# Redesigning a nanobody against acylphosphatase

The target is acylphosphatase: MKRLRIRISGKVQGVFYRASAQAKAKELGLNGWVQNEEGGSVLIEAEGEDQKLQRMVEWCQVGPGAAQVEQVETQEVQPQGVSGFEVRR

The starting nanobody, numbered sequentially along its chain: QVQLVESGGGLVQAGGSLRLSCAASGFTVSDQIMAWFRRAPGKEREFVAAITLSGGETFYTDSVKGRFTISRDHAKNTVSLQMNSLRPEDTAVYYCAAWERRRTGSITVYYLYWGQGTRVTVSA

Modelled complex:
């Protein structure tokens, strides 16, 4: 069980990034949340199996079709033991 | 030093096919997420296709699904984009791209970089 904080920068807001991220995280069996940040980035915290987290980070580098991802930053954080994956504002 | 060099562009009639190739140096194509982007005249650069590390999962923008295929050739250290059923709207400069990973302590950062591009023109 690992938890990652993932910050995605570029043209990533207003392009369905949060909804697409939720769908991908649910497909991978990851729990956590996604939200927009002031300044234009998207922030995700995801927890689950290490191999599934690696796939999530790879997806984040691509994003949905309208996104222009320029940078992805990850940091390992303490797992919280949550269930479900929600979109936050 | 990492370099990406695209080739295979050209002029083709609508309905035709082209195969783009991207030769990588300074890294192995199986060690990075590889992608193709394109920039049509007067438009912003857009995502076309990607192939990931984990299981070789592929992603495509909706307008090219079923027509374009991204693949790797480990022996040649290249990534290719097979483009079938080409349309005039596919006219663009196509860029090969890769993600560079850098670590600093507990933080990992992935940066996108790309080559100079190859021009594809699809005539009606």
């Amino acid at each position: 069980m690992k938890r990652l904080r993932i910050r995605i920068s570029g043209k990533v807001q207003g392009v369905f990034y949060r909804a697409s991220a939720q769908a991908k995280a649910k497909e991978l069996g990851l729990n956590g949340w996604v939200q927009n940040e002031e300044g234009g980035s998207v922030l995700i915290e995801a927890e689950g199996e290490d191999q599934k987290l690696q796939r999530m980070v790879e997806w984040c580098q691509v994003g949905p079709g309208a996104a222009q991802v320029e940078q992805v930053e990850t940091q390992e954080v303490q797992p919280q033991g949550v269930s479900g994956f929600e979109v936050r504002r | 030093q990492v370099q990406l060099v695209e080739s295979g562009g050209g002029l083709v009639q609508a309905g035709g096919s082209l195969r783009l190739s991207c030769a990588a140096s300074g890294f192995t194509v199986s060690d990075q997420i590889m992608a193709w982007f394109r920039r049509a005249p007067g438009k912003e650069r857009e995502f076309v296709a990607a192939i990931t590390l984990s299981g070789g999962e592929t992603f495509y923008t909706d307008s090219v699904k079923g027509r374009f295929t991204i693949s790797r050739d480990h022996a040649k250290n290249t990534v290719s984009l097979q483009m079938n059923s080409l349309r005039p709207e596919d006219t663009a400069v196509y860029y090969c791209a890769a993600w560079e990973r850098r670590r600093t302590g507990s933080i990992t950062v992935y940066y996108l970089y790309w080559g100079q591009g190859t021009r594809v023109t699809v005539s009606a």

All structures and effects on binding here are computed predictions, and none has been measured.

## Round 1: I33V and Y111T

What happens when the binder takes I33V in CDR1 and Y111T in CDR3?

The pair is predicted to strengthen binding greatly, and this design becomes the incumbent. Val33 keeps isoleucine's contacts with target Glu58 and Gln61. Tyr111 rests against target Gln71, whereas threonine only grazes it and Glu70. Binder Trp99 gains a hydrogen bond to the target's Val69 backbone. Smaller side chains may let the loops settle better, but neither change can be credited alone.

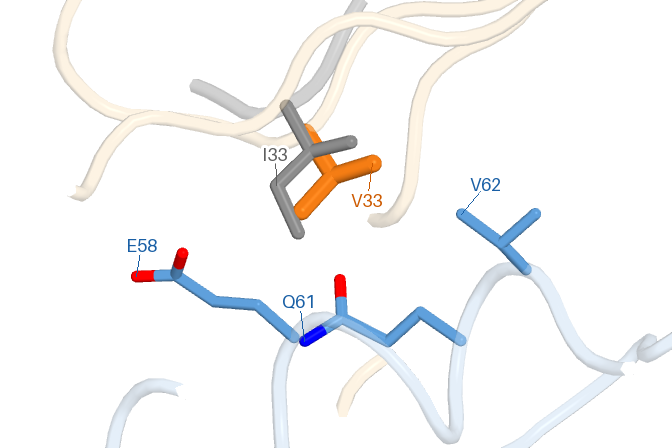
I33V, with the old side chain gray, the new one orange, and target Glu58, Gln61 and Val62 blue. Each close-up shows one of several predicted models, with close polar atoms joined by dashes; a bond that most other predictions lack is treated as absent in the text.

## Round 2: E57Y and I107T

How does the incumbent respond to E57Y and I107T?

The variant underperforms in silico and is set aside. Glu57 in CDR2 forms salt bridges with target Lys24 and Arg55, while tyrosine merely leans on Arg55. In CDR3, Thr107 keeps target Glu73 but loses Gln75. Losing the salt bridges plausibly outweighs any relief from the like charge of target Glu27.

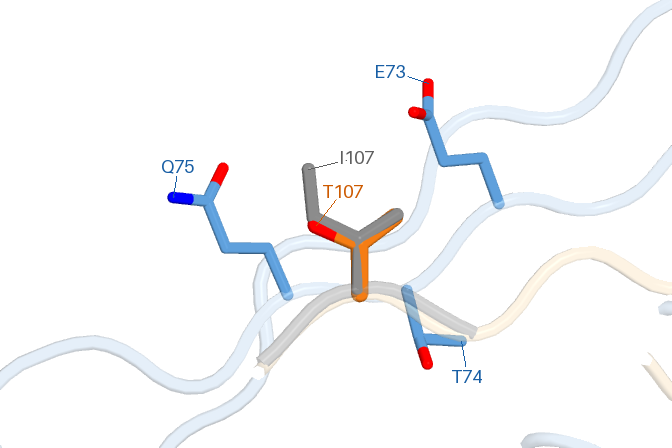
I107T beside target Glu73, Thr74 and Gln75.

## Round 3: V33I and L53P

What if V33I restores the original isoleucine while L53P puts proline in CDR2?

The calculation disfavors the combination. Both positions keep their target partners, Glu58 and Gln61 for residue 33 and Glu58 for residue 53. Elsewhere, backbone hydrogen bonds linking binder Ser54 to target Glu58 and binder Trp99 to target Val69 disappear, suggesting a shift in fit that either change could cause.

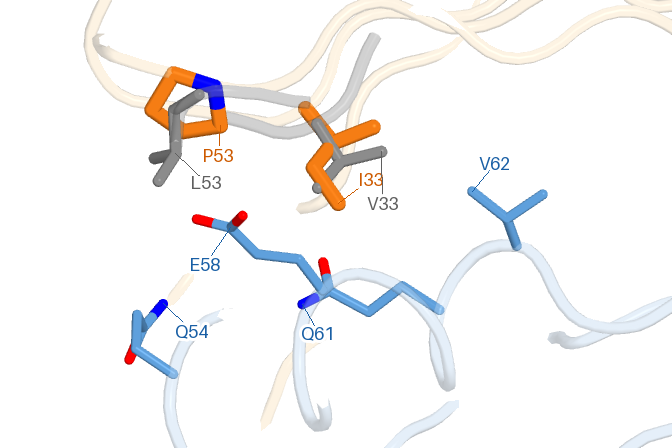
V33I and L53P with target Gln54, Glu58, Gln61 and Val62.

## Round 4: L53F and Y110Q

How do L53F and Y110Q fare together?

They are predicted to weaken binding severely. Tyr110 in CDR3 lies against target Val57, Gln61 and Val72, bridging a helix and a strand. Glutamine keeps the backbone bond to Val72 and hydrogen-bonds to Gln61, but gives up the ring's packing, a likely source of the loss. Phe53 trades leucine's packing against target Glu58 for a backbone hydrogen bond.

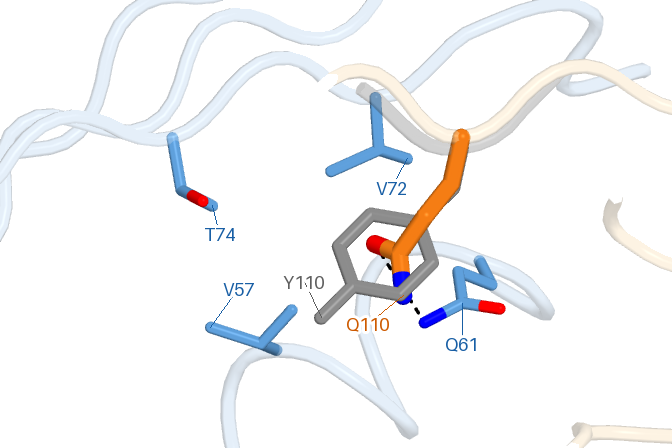
Y110Q among target Val57, Gln61, Val72 and Thr74.

## Round 5: F59L and Y110L

What comes of swapping aromatic rings for leucine with F59L and Y110L?

This design underperforms the incumbent in silico. In CDR2, Leu59 still meets target Val62 but loses phenylalanine's contact with target Trp59. Leu110 holds target Gln61 and Val72 but no longer reaches Val57. Hydrophobic character alone may be insufficient without the reach of a ring.

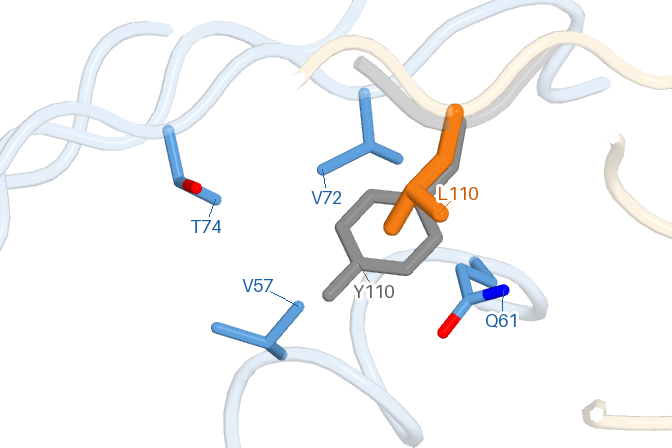
Y110L near target Val57, Gln61, Val72 and Thr74.

## Round 6: A50W and T108Q

What is the effect of A50W in CDR2 with T108Q in CDR3?

The changes are predicted to be damaging. Ala50 touches target Val62, and tryptophan extends this to Glu58 and Trp59. However, binder Thr52 and Phe59 lose their respective contacts with those same residues, so the large ring may displace its neighbours. Gln108 preserves the backbone bond to target Thr74, while binder Val109 loses target Glu73.

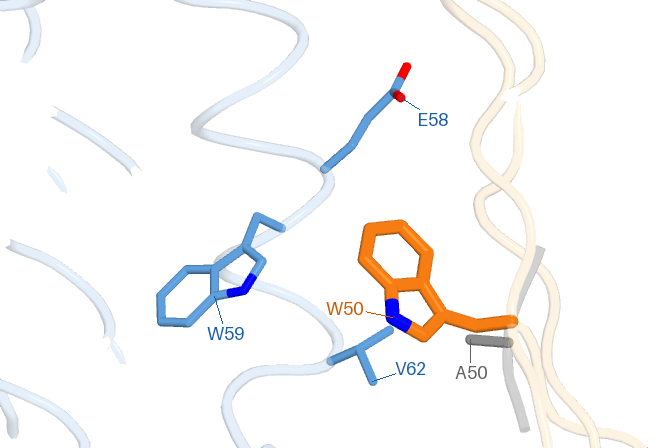
A50W facing target Glu58, Trp59 and Val62.

## Round 7: V33L and Y110T

Where do V33L and Y110T leave the design?

It falls far behind the incumbent in silico. Leu33 touches target Glu58 and Gln61 just as valine does. Thr110 retains only the backbone bond to target Val72, with none of tyrosine's side-chain contacts. As in round 4, the likely cost is the missing ring between helix and strand.

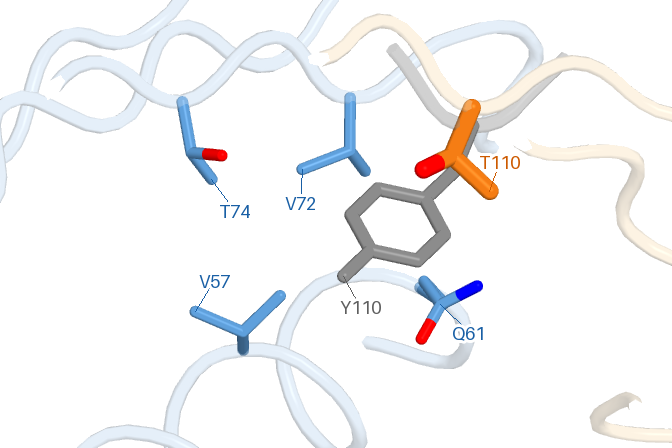
Y110T with target Val57, Gln61, Val72 and Thr74.

## Round 8: E57D and W99D

What does aspartate do when introduced through E57D and W99D?

Predicted binding weakens sharply. The shorter Asp57 keeps the salt bridge to target Arg55 but loses Lys24. In CDR3, Asp99 still touches target Gln61 but lacks tryptophan's hydrogen bond to the Val69 backbone, and a charged carboxylate has no hydrogen to donate. Either loss could contribute.

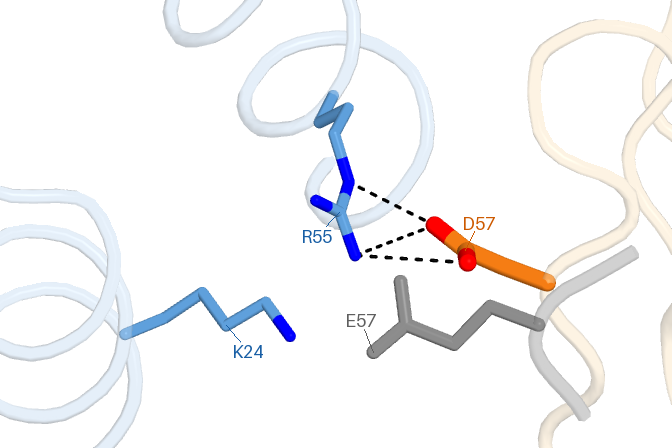
E57D opposite target Lys24 and Arg55.

## Round 9: I107Y and Y110I

Does it matter if isoleucine and tyrosine trade places through I107Y and Y110I?

The swap is strongly disfavored by the calculation. Tyr107 keeps target Glu73 and Gln75 and adds a hydrogen bond to the latter. Ile110 stays against target Gln61 and Val72 but loses Val57, and binder Trp99 loses its bond to target Val69. A ring at 107 apparently cannot replace one at 110.

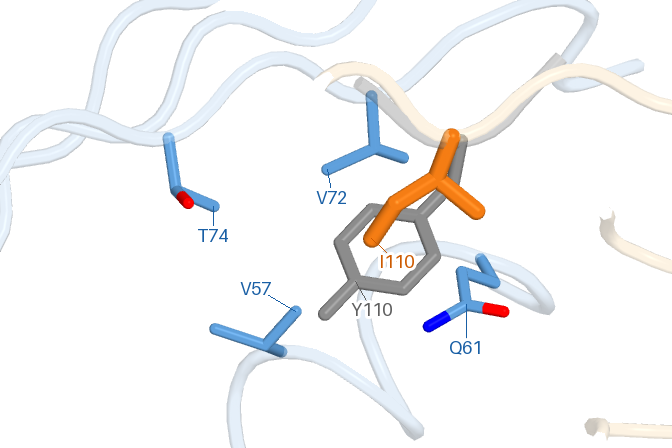
Y110I alongside target Val57, Gln61, Val72 and Thr74.

## Round 10: S106Y and I107S

How does CDR3 take the neighbouring changes S106Y and I107S?

They are predicted to be tolerated, with no clear gain, so the incumbent stays. Like serine, Tyr106 only skims target Thr74, Gln75 and Glu76. Ser107 loses target Gln75 but adds a hydrogen bond to its contact with Glu73, which suggests that this position does not need hydrophobic bulk.

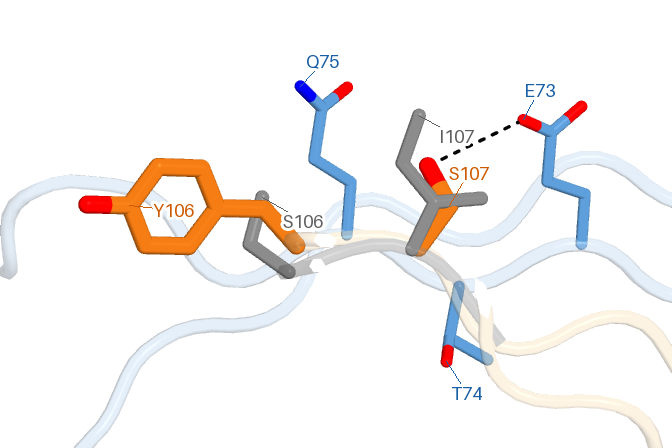
S106Y and I107S along target Glu73, Thr74 and Gln75.

## Round 11: F59W and L112G

What follows when F59W enlarges one side chain and L112G removes another?

The calculation finds little difference, and neither is kept. The binder's new tryptophan contacts target Trp59 and Val62, as phenylalanine does. Gly112 in CDR3 loses leucine's packing against target Glu70 but preserves their backbone bond. New contacts between framework Phe47 and target Gly65 may offset that loss.

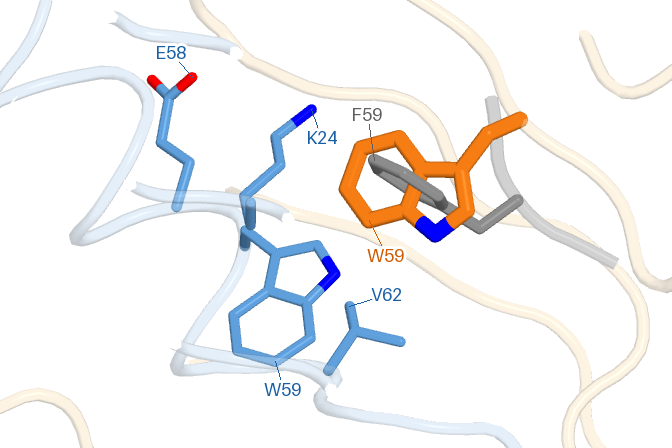
Binder F59W with target Lys24, Glu58, Trp59 and Val62.

## Round 12: S54D and F59W

And if F59W is paired with S54D in CDR2?

This pairing is predicted to be highly damaging. Ser54 hydrogen-bonds to target Glu58, whereas aspartate loses that bonding and only brushes Arg55. The binder's tryptophan keeps target Trp59 but loses Val62. Since F59W is tolerated in round 11, suspicion falls on placing a negative charge near Glu58.

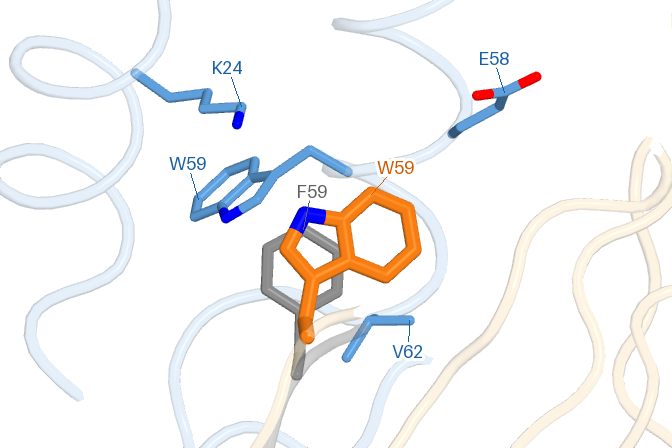
Binder F59W near target Lys24, Glu58, Trp59 and Val62.

## Round 13: F59L and S106R

How does F59L perform alongside S106R?

Together they are predicted to weaken binding. Arg106 turns serine's glancing contact with target Glu76 into close packing, a salt bridge and a backbone bond. Yet Leu59 again loses target Trp59, and binder Trp99 loses its bond to target Val69. The new charge pair seems unable to make up for these losses.

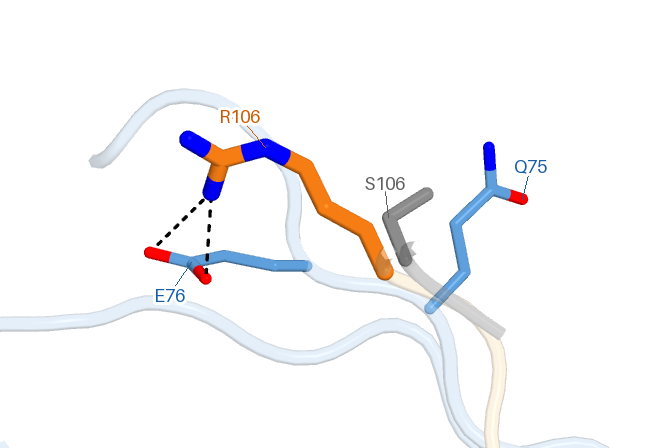
S106R beside target Gln75 and Glu76.

## Round 14: S106T and L112G

What do S106T and L112G bring?

The design performs about as well as the incumbent in silico and does not replace it. Thr106 remains at the fringe of target Thr74, Gln75 and Glu76. Gly112 again keeps only the backbone bond to target Glu70, while binder Phe47 gains contact with target Gly65. Leucine's side chain looks dispensable.

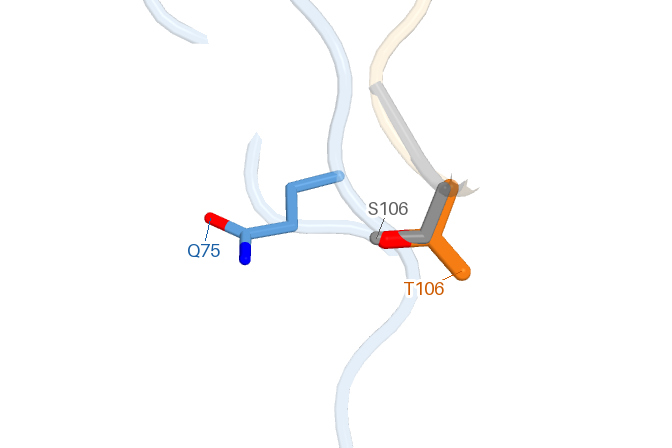
S106T next to target Gln75.

## Round 15: S54H and I107Q

What results from the polar replacements S54H and I107Q?

Predicted binding is essentially unchanged, and the incumbent stands. His54 preserves serine's hydrogen bonding to target Glu58, adds a bond to Gln54 and nestles against both and Arg55. Gln107 gains a hydrogen bond to target Glu73 but loses Gln75. The extra contacts bring no evident benefit, perhaps because polar groups must shed water to make them.

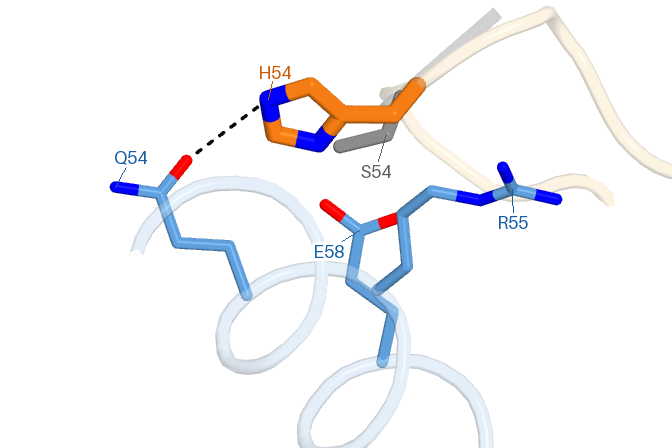
Binder S54H with target Gln54, Arg55 and Glu58.

## Round 16: I107V and Y110F

What happens when I107V and Y110F each trim a side chain?

The calculation is neutral toward the pair, which is not carried forward. Val107 keeps target Glu73 and Gln75. Phe110 reproduces tyrosine's contacts with target Val57, Gln61 and Val72, including the backbone bond. Set against the earlier changes at 110, this suggests that the ring matters much more than the hydroxyl.

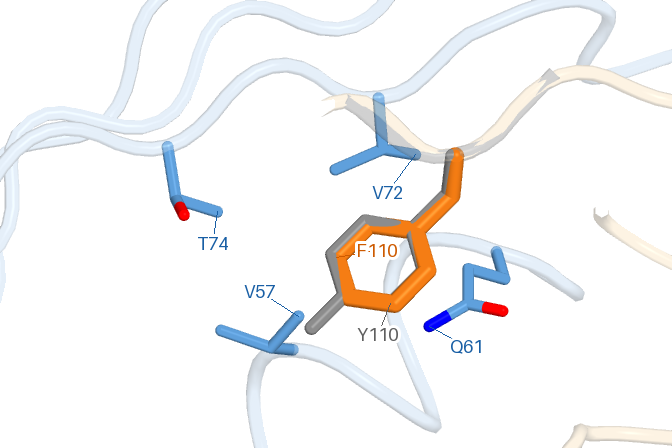
Y110F among target Val57, Gln61, Val72 and Thr74.

## Round 17: L53P and L112R

How does L53P fare in the company of L112R?

The pair is favored by the calculation and yields a new incumbent. Pro53 rests against target Glu58, as leucine does. Arg112 keeps both the packing and the backbone bond with target Glu70 and adds a hydrogen bond to the Val69 backbone. Arginine's long, hydrogen-donating side chain plausibly helps, although its effect is not isolated. The result also makes V33I the likelier liability in round 3.

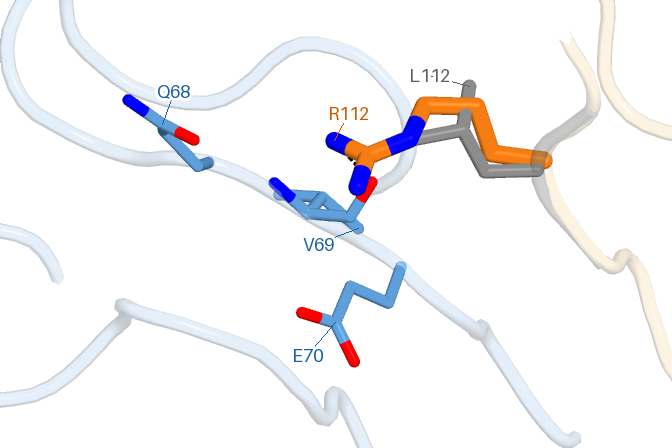
L112R beside target Gln68, Val69 and Glu70.

## Round 18: W99Y and I107K

What do W99Y and I107K do to this incumbent?

They are predicted to be tolerated without clear advantage, and are not adopted. Tyr99 keeps tryptophan's contact with target Gln61 and its bond to the Val69 backbone, and adds a bond to the Gln61 backbone. Lys107 retains target Glu73 and Gln75 and forms a salt bridge with Glu73. Tyrosine appears able to fill tryptophan's role, but the contacts do not explain why the additions earn nothing.

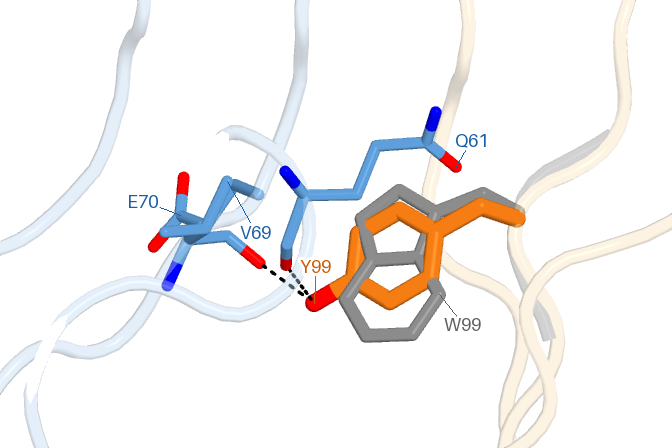
W99Y facing target Gln61, Val69 and Glu70.

## The design with I33V, L53P, Y111T and L112R

Which design comes out best overall?

The round 17 design does. It far outperforms the starting nanobody in silico, and its interface is predicted with confidence.

Its sequence is: QVQLVESGGGLVQAGGSLRLSCAASGFTVSDQVMAWFRRAPGKEREFVAAITPSGGETFYTDSVKGRFTISRDHAKNTVSLQMNSLRPEDTAVYYCAAWERRRTGSITVYTRYWGQGTRVTVSA

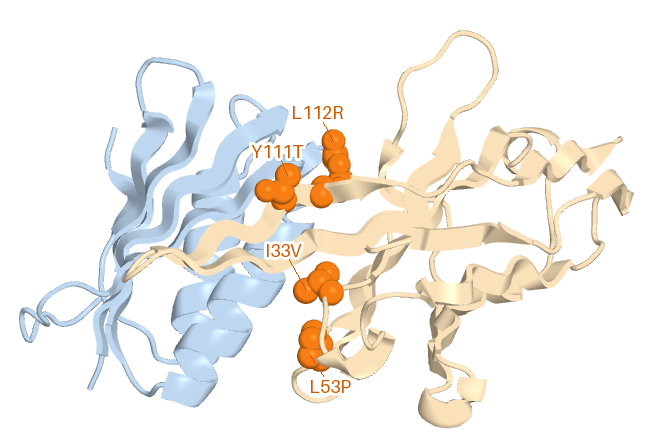
The whole final complex, with the target pale blue, the binder pale orange and side chains that differ from the start as orange spheres.

What does this target want from a binder?

Because the changes come in pairs, the preferences at single positions are inferences. The predictions favor an aromatic core on the binder: tyrosine or phenylalanine at 110 to span target Val57, Gln61 and Val72, phenylalanine or tryptophan at 59 against target Trp59 and Val62, and a ring at 99 that can donate a hydrogen bond to the target's Val69 backbone.

Around that core, they favor glutamate at 57 to reach target Lys24 and Arg55, and a hydrogen-bond donor such as serine or histidine at 54 for target Glu58. Binder positions 108, 110 and 112 pair through their backbones with the target strand. Valine at 33 with threonine at 111 is favored, as is proline at 53 with arginine at 112, while 106 and 107 accept varied side chains with little reward.

The calculations argue against nonaromatic residues at 59, 99 or 110, aspartate at 54, a shortened or missing acid at 57, and extra bulk at 33 or 50.